A loop tryptophan, lying close to acidic helical surfaces, is the most distinctive residue of this site on a glycoside hydrolase family 81 protein from Mycenaceae. The binder is a nanobody, numbered sequentially along its chain. All structures and binding effects described here are computed rather than measured.

Target sequence, possibly a single domain: MYTNPPTFCPNMRFTIFASALFAAVGLVHAADDRLLFTIPAGDSMDKFTADFTDACTNWQPALDQGLTFVEALVEPGDFSGKNADTEAKIVCSFTDGTTIETFTNDVAASLGATPA

Starting nanobody: QVQLQESGGGLVQPGGSLRLSCAASGSLSNVNGVGWYRQPPGKQREWVATIYRGSLTNYADSVKGRFAISRDNAKNTVYLQMNDLKPEDTAVYYCNAIIGGSHSWGQGTQVTVSS

The two are predicted to dock like this:
Amino acid sequence: MYTNPPTFCPNMRFTIFASALFAAVGLVHAADDRLLFTIPAGDSMDKFTADFTDACTNWQPALDQGLTFVEALVEPGDFSGKNADTEAKIVCSFTDGTTIETFTNDVAASLGATPA
Amino acid sequence: QVQLQESGGGLVQPGGSLRLSCAASGSLSNVNGVGWYRQPPGKQREWVATIYRGSLTNYADSVKGRFAISRDNAKNTVYLQMNDLKPEDTAVYYCNAIIGGSHSWGQGTQVTVSS
């Protein structure tokens, strides 16, 4: 009784259950978490990107809580695509396995970046 | 590169205070942060406190309200004021400077809190 090709069954609910429901914290976080900041005076965008990425991935308050790194994002420019040399949209986030917690404001402040 | 030298460790009774110093041989103006870490006997090194370029400070939960980190840029020195010390604070204390993703470590200073 093989009216269904094998290709239909398999991947489905197992992959969806394990990956999509609980490991898919990123899917739950599909909302835009980017915040707009002015980079520190005197920094190039490349330097700020390296500093923010390093500060975020090694963010001791998050690591001390046992959180796992999720994302360090730096996108030059504002939400209209302007000011790419002085402003950036940024995210720093971690997870406890079920919830995303952002540290974007604190990490930015630690580097001397200011909200735009 | 920045070279770091800790000082101010010693033996102190529970409830007592110490101030640790982390002196830098180079300018701290390009350093993204200076942190204190400690290694208790037989345990892994653990984070204590950090002061960042933007003057933000962060503390581990175990030391909040008892320890205070500060910086004197003129002296290229970071301080850790430790108050209400407990036997659990006994460790070798290390300072660490963060420079463009690289870490520079001092040699450590022993703090012993014992009756």
């Amino acid at each position: 009784m093989y009216t269904n090709p094998p290709t239909f069954c398999p991947n489905m609910r197992f992959t969806i259950f394990a990956s999509a429901l609980f490991a898919a914290v990123g899917l739950v976080h599909a909302a835009d978490d980017r915040l707009l900041f002015t980079i520190p005076a005197g920094d190039s965008m490349d330097k700020f990107t390296a500093d923010f990425t390093d500060a975020c991935t090694n963010w001791q308050p998050a690591l001390d809580q046992g959180l796992t790194f999720v994302e360090a994002l730096v996108e030059p420019g504002d939400f209209s695509g302007k000011n790419a040399d002085t402003e950036a949209k940024i995210v720093c986030s971690f997870t406890d396995g079920t919830t995303i917690e952002t540290f974007t404001n604190d990490v930015a402040a630690s580097l001397g970046a200011t909200p735009a | 590169q920045v070279q770091l030298q800790e000082s101010g460790g010693g033996l102190v009774q529970p409830g007592g205070s110490l101030r640790l110093s982390c002196a830098a041989s180079g300018s701290l103006s390009n350093v993204n942060g200076v942190g204190w870490y400690r290694q208790p006997p037989g345990k892994q090194r653990e984070w204590v406190a950090t002061i960042y370029r933007g003057s933000l400070t962060n503390y581990a939960d175990s030391v909040k309200g008892r320890f205070a980190i500060s910086r004197d840029n003129a002296k290229n020195t970071v301080y850790l004021q430790m108050n209400d010390l407990k036997p659990e604070d006994t460790a070798v204390y290390y300072c660490n400077a963060i420079i463009g993703g690289s870490h520079s470590w001092g040699q450590g200073t022993q703090v012993t809190v014992s009756s």

Initially, the binder's CDR2 places Y52 and L56 against the tryptophan, target W59, while R53 forms a salt bridge with target D43. CDR1 residue N32 hydrogen-bonds to target D51, and framework W47 rests on target Q60, P61 and D64. Mutations are always in the binder, and each variant is compared with the reference, the best design so far.

## Variant 1

Y52L with G101S gives a far poorer predicted binder. In the reference, Y52 lies against target W59 and S110, and G101 in CDR3 grazes target D54. The variant has no reliable pose. Leucine may be a poor substitute for a flat ring beside tryptophan, but the mutations are not tested separately.

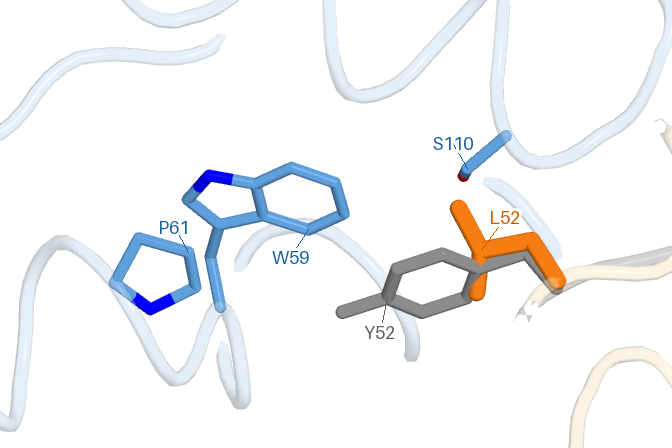
Y52L near target W59, P61 and S110, with the old side chain gray, the new one orange and target residues blue. Here and below, any dashes link polar atoms that lie close in one sampled model; the text follows the consensus of the predictions, so the two can differ.

## Variant 2

N58S with G101R causes a large predicted loss. Binder N58, in CDR2, originally contacts target P61. Although arginine at 101 could in principle pair with target D54, no dependable complex emerges, and either mutation could be responsible.

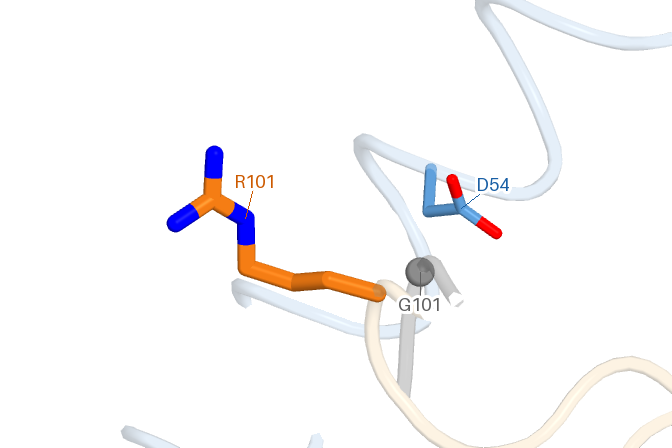
G101R beside target D54.

## Variant 3

Together, N32Y and R53H are predicted to be very harmful. The reference uses N32 to bond with target D51, and R53 to reach target D43 and the L111 backbone. The new pose is uncertain, but tyrosine may be too bulky, and the shorter, mostly neutral histidine is unlikely to preserve a salt bridge.

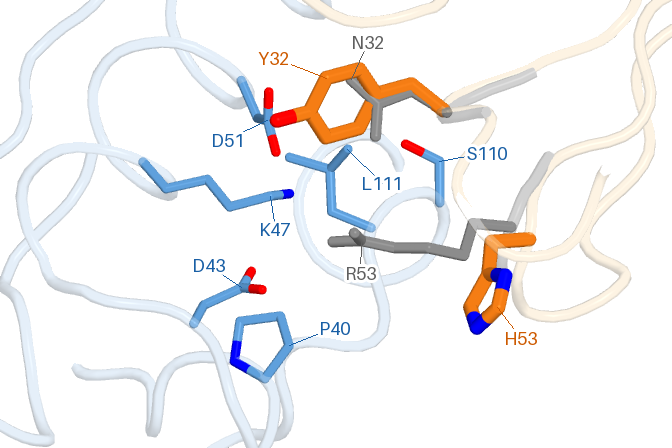
N32Y and R53H among target D43, K47, D51 and L111.

## Variant 4

With G54A, L56I and H103E, the nanobody is predicted to bind much more weakly. Beforehand, binder G54 shares a backbone hydrogen bond with target S110, L56 touches target W59, D106 and S110, and H103 in CDR3 has no stable partner. The variant cannot be placed with confidence, leaving the loss unexplained.

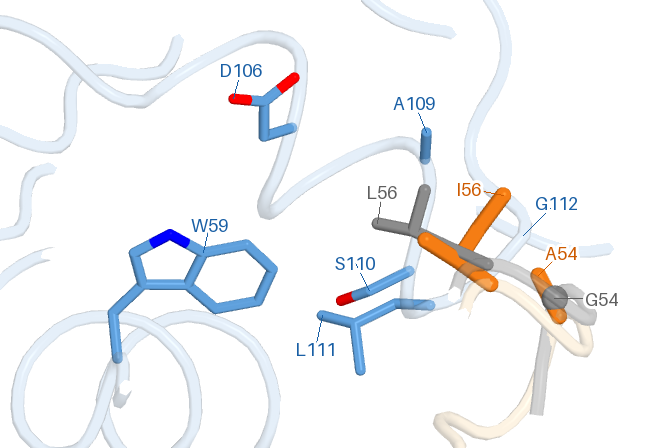
L56I and G54A near target W59, D106, A109 and S110.

## Variant 5

I99D yields a better predicted binder and becomes the reference. Neither side chain at this CDR3 position makes lasting contact with the target, and binder L56 loses its packing on target W59 and D106. The contacts do not account for the gain.

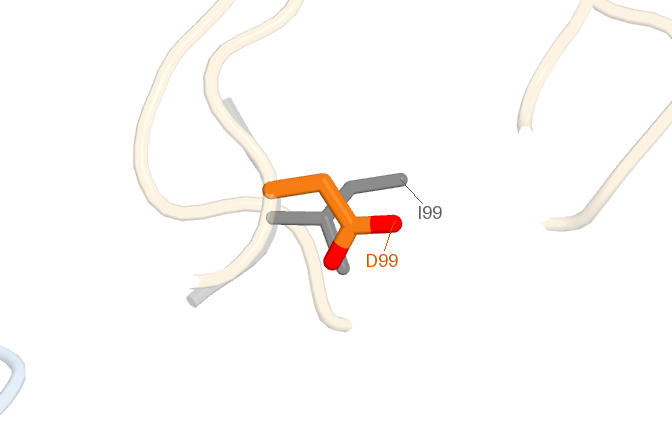
I99D, with no target residue close enough to be drawn.

## Variant 6

Combining G54D, L56Y and G101E produces a large predicted loss. Binder G54 and L56 previously meet target S110, and G101 brushes target D54. No credible pose remains. Repulsion between the added acids and this acidic surface is plausible, as is crowding by the tyrosine.

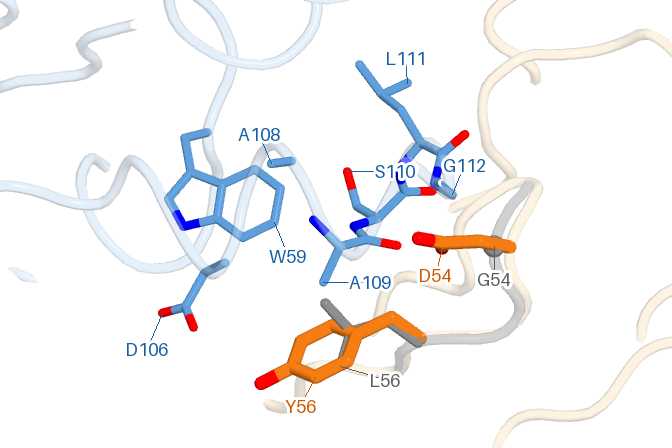
L56Y and G54D near target W59, D106 and S110.

## Variant 7

L28I, G54A and I98R are jointly predicted to be helpful, and all are carried forward. In CDR3, R98 replaces a glancing hydrophobic contact with a salt bridge to target D54, a likely contributor. Binder A54 keeps the backbone bond to target S110 and adds packing there, so alanine can fit. Position 28 in CDR1 stays out of contact, while binder D99 now approaches the like-charged target D51.

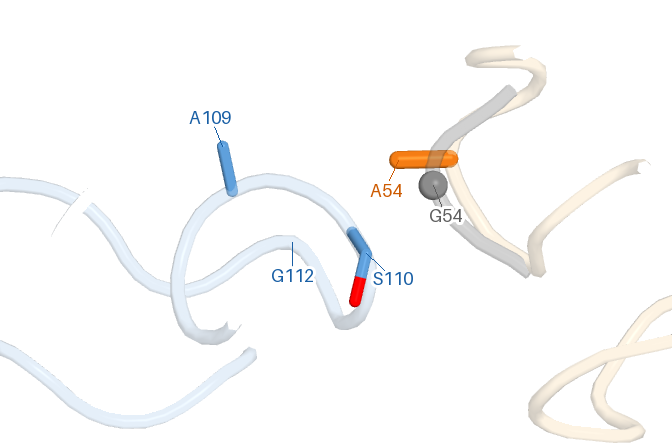
G54A beside target A109, S110 and G112.

## Variant 8

N32H with H103Y is predicted to bind far more weakly. H32 retains contact with target L111 and reaches A55 and S110, hydrogen-bonding to the latter, but gives up target D51. Y103 loses the hydrogen bond that H103 makes to target D54 in this reference. The new contacts apparently do not compensate for those lost with the aspartates.

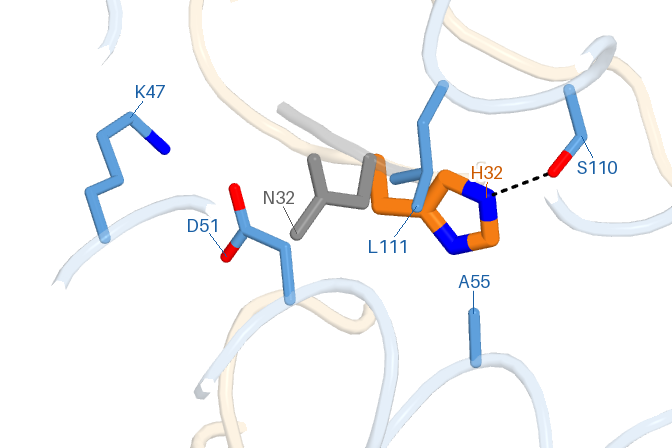
N32H among target D51, A55, S110 and L111.

## Variant 9

N32T, L56I and N58A bring a predicted gain and define the next reference. T32 still packs against target D51 and L111, without the hydrogen bond. I56 contacts target A109 instead of S110, and binder A58 only skims target P61. Framework Y37 gains a hydrogen bond to target Q60, which may offset the lost interactions, though no single mutation can be credited.

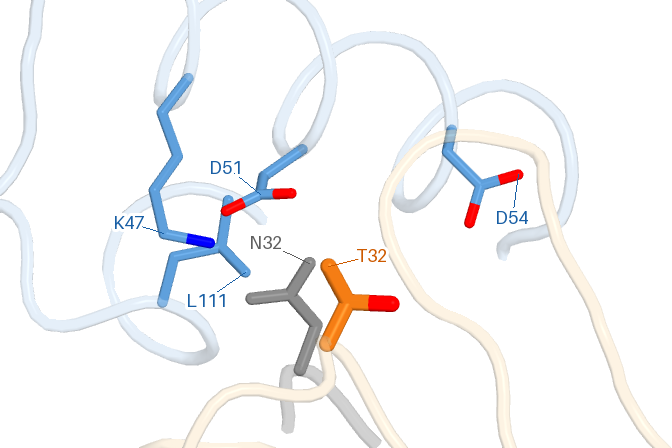
N32T near target K47, D51, D54 and L111.

## Variant 10

N30R paired with Y52L makes a much poorer predicted binder, with no trustworthy pose. N30 in CDR1 lightly touches target K47, so arginine could introduce repulsion. Removing the Y52 ring from target W59 and S110, as in variant 1, is another possible cause.

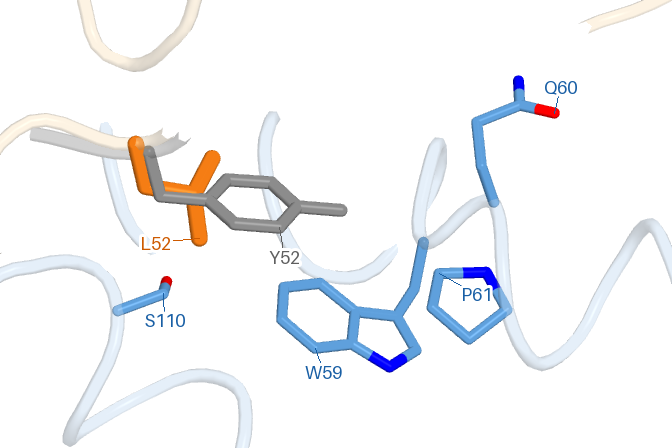
Y52L near target W59, Q60, P61 and S110.

## Variant 11

G100S with G101P is predicted to be harmless but no improvement, so the reference stands. Where G100 in CDR3 only grazes the target, S100 hydrogen-bonds to the target's A50 backbone and packs on its D54. Proline, which has no amide hydrogen, loses the backbone bond that G101 now makes to target D54. Binder D99 also leaves the vicinity of target D51. These effects may roughly cancel.

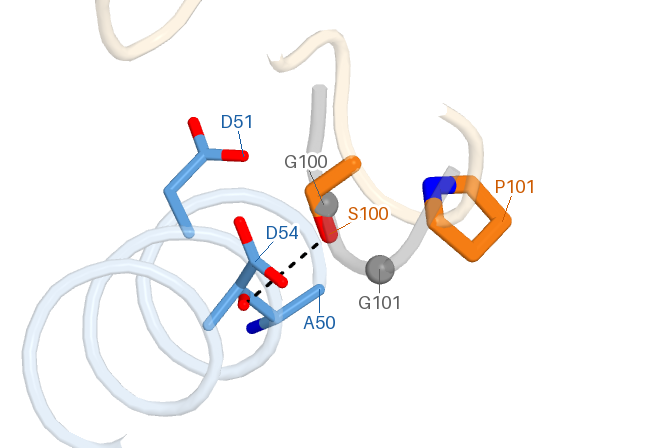
G100S and G101P beside target A50, D51 and D54.

## Variant 12

A large predicted loss follows Y52R, I56Y and D99E. The mutations replace the ring against target W59, enlarge the residue on target A109 and lengthen the acid near target D51. Any could be disruptive, and the uncertain pose cannot distinguish among them.

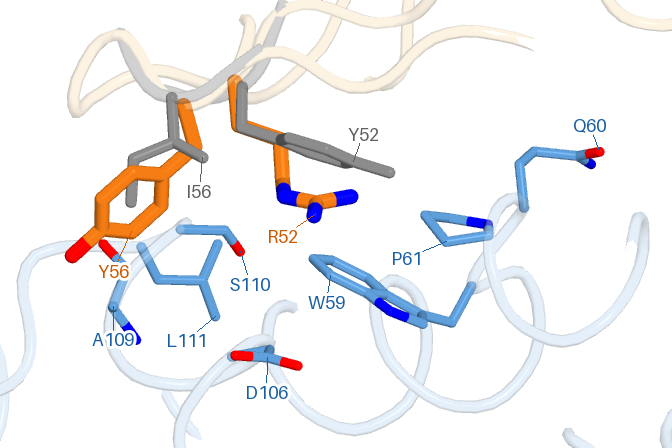
Y52R and I56Y near target W59, A109 and S110.

## Variant 13

With V31L and S55G, the nanobody is predicted to bind more tightly, and both are retained. Neither position, in CDR1 and CDR2 respectively, steadily touches the target before or after. An effect on loop shape is possible, but the contacts offer no explanation.

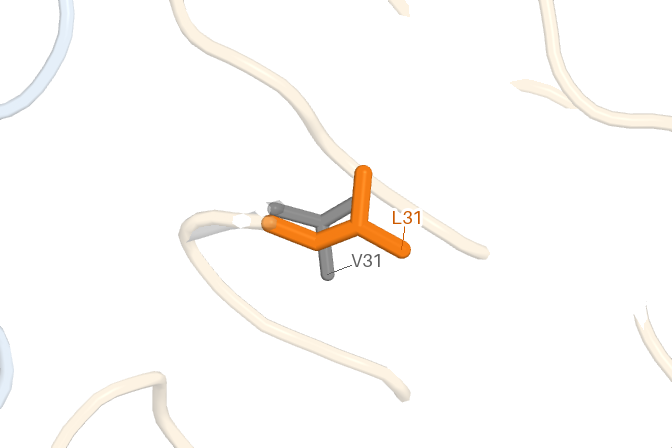
V31L, with no target residue near enough to be shown.

## Variant 14

Y52N alone is predicted to be very harmful and leaves no well-defined pose. This isolates position 52: a small polar amide probably cannot replace the broad aromatic surface against target W59 and S110. The losses in variants containing leucine or arginine here fit that interpretation.

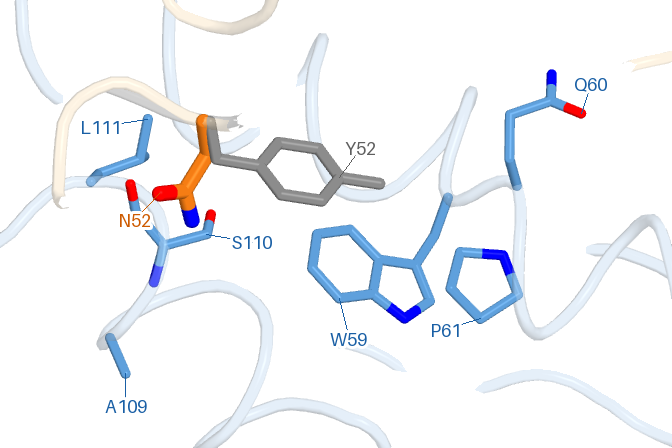
Y52N near target W59, P61 and S110.

## Variant 15

N30D, G100D and G101L give a far poorer predicted binder. D30, like the asparagine before it, only brushes target K47. D100 packs on target A50 but brings negative charge near target D51, and L101 loses the backbone bond to target D54. Variant 11 tolerates losing that bond, so repulsion is a plausible factor. New contacts from binder T32 to target D54 and binder A54 to target L111 do not rescue the design.

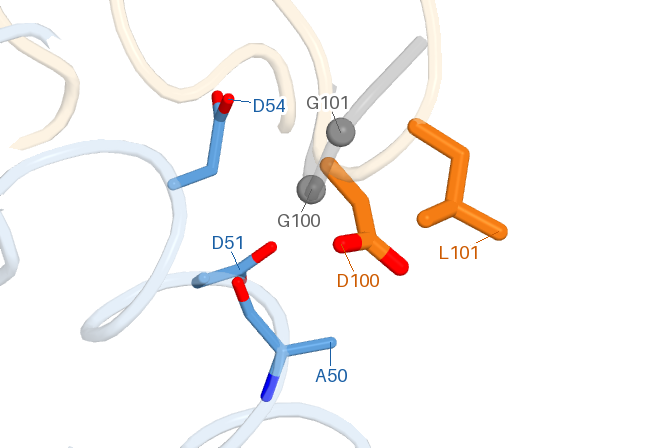
G100D and G101L beside target A50, D51 and D54.

## Variant 16

T32N with H103E produces a predicted gain, and both are kept. The restored N32 preserves packing on target D51 and L111 and adds a hydrogen bond to the D51 backbone, which may explain the improvement. Position 103 has no steady contact before or after. G54A, L56I and H103E, jointly unfavorable in variant 4, now coexist, suggesting that their effect depends on the surrounding sequence.

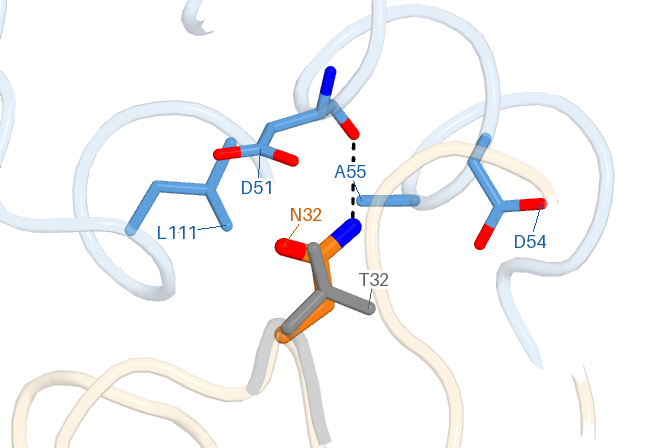
T32N among target D51, D54, A55 and L111.

## What the predictions favor

Variant 16 is the best design overall, a far better predicted binder than the start, with a confidently modelled interface. It carries L28I, V31L, G54A, S55G, L56I, N58A, I98R, I99D and H103E.

Final nanobody: QVQLQESGGGLVQPGGSLRLSCAASGSISNLNGVGWYRQPPGKQREWVATIYRAGITAYADSVKGRFAISRDNAKNTVYLQMNDLKPEDTAVYYCNARDGGSESWGQGTQVTVSS

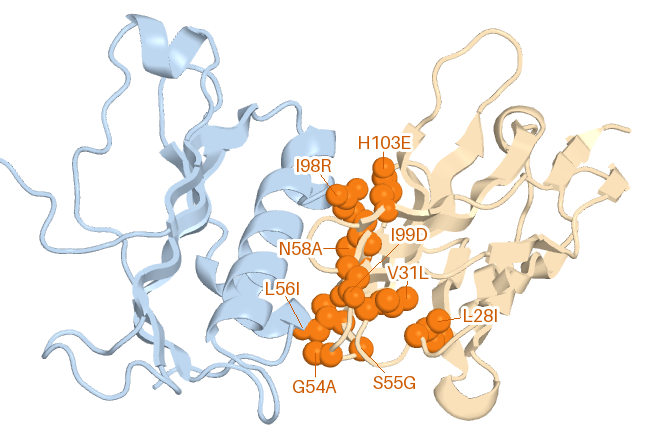
The final complex, with the target pale blue, the binder pale orange and side chains that differ from the start as orange spheres.

The predictions most clearly favor tyrosine at binder position 52, against target W59 and S110. Beside it, small A54 and aliphatic I56 fit target S110 and A109, while framework Y37 and W47 cover the Q60 region. Arginines suit the target's acids: R53 pairs with D43 and D51, and R98 with D54. A compact polar residue at 32 fits target D51 and L111, and binder G100 and G101 offer backbone bonds to target D51 and D54, although the serine and proline pair is tolerated.

The main thing to avoid is removing the Y52 ring. On weaker evidence from combined mutations, the predictions also disfavor rings at binder positions 32 and 56, replacing R53, and acids at 54, 100 or 101. Negative charge is not uniformly harmful, since the best design includes binder D99 and E103.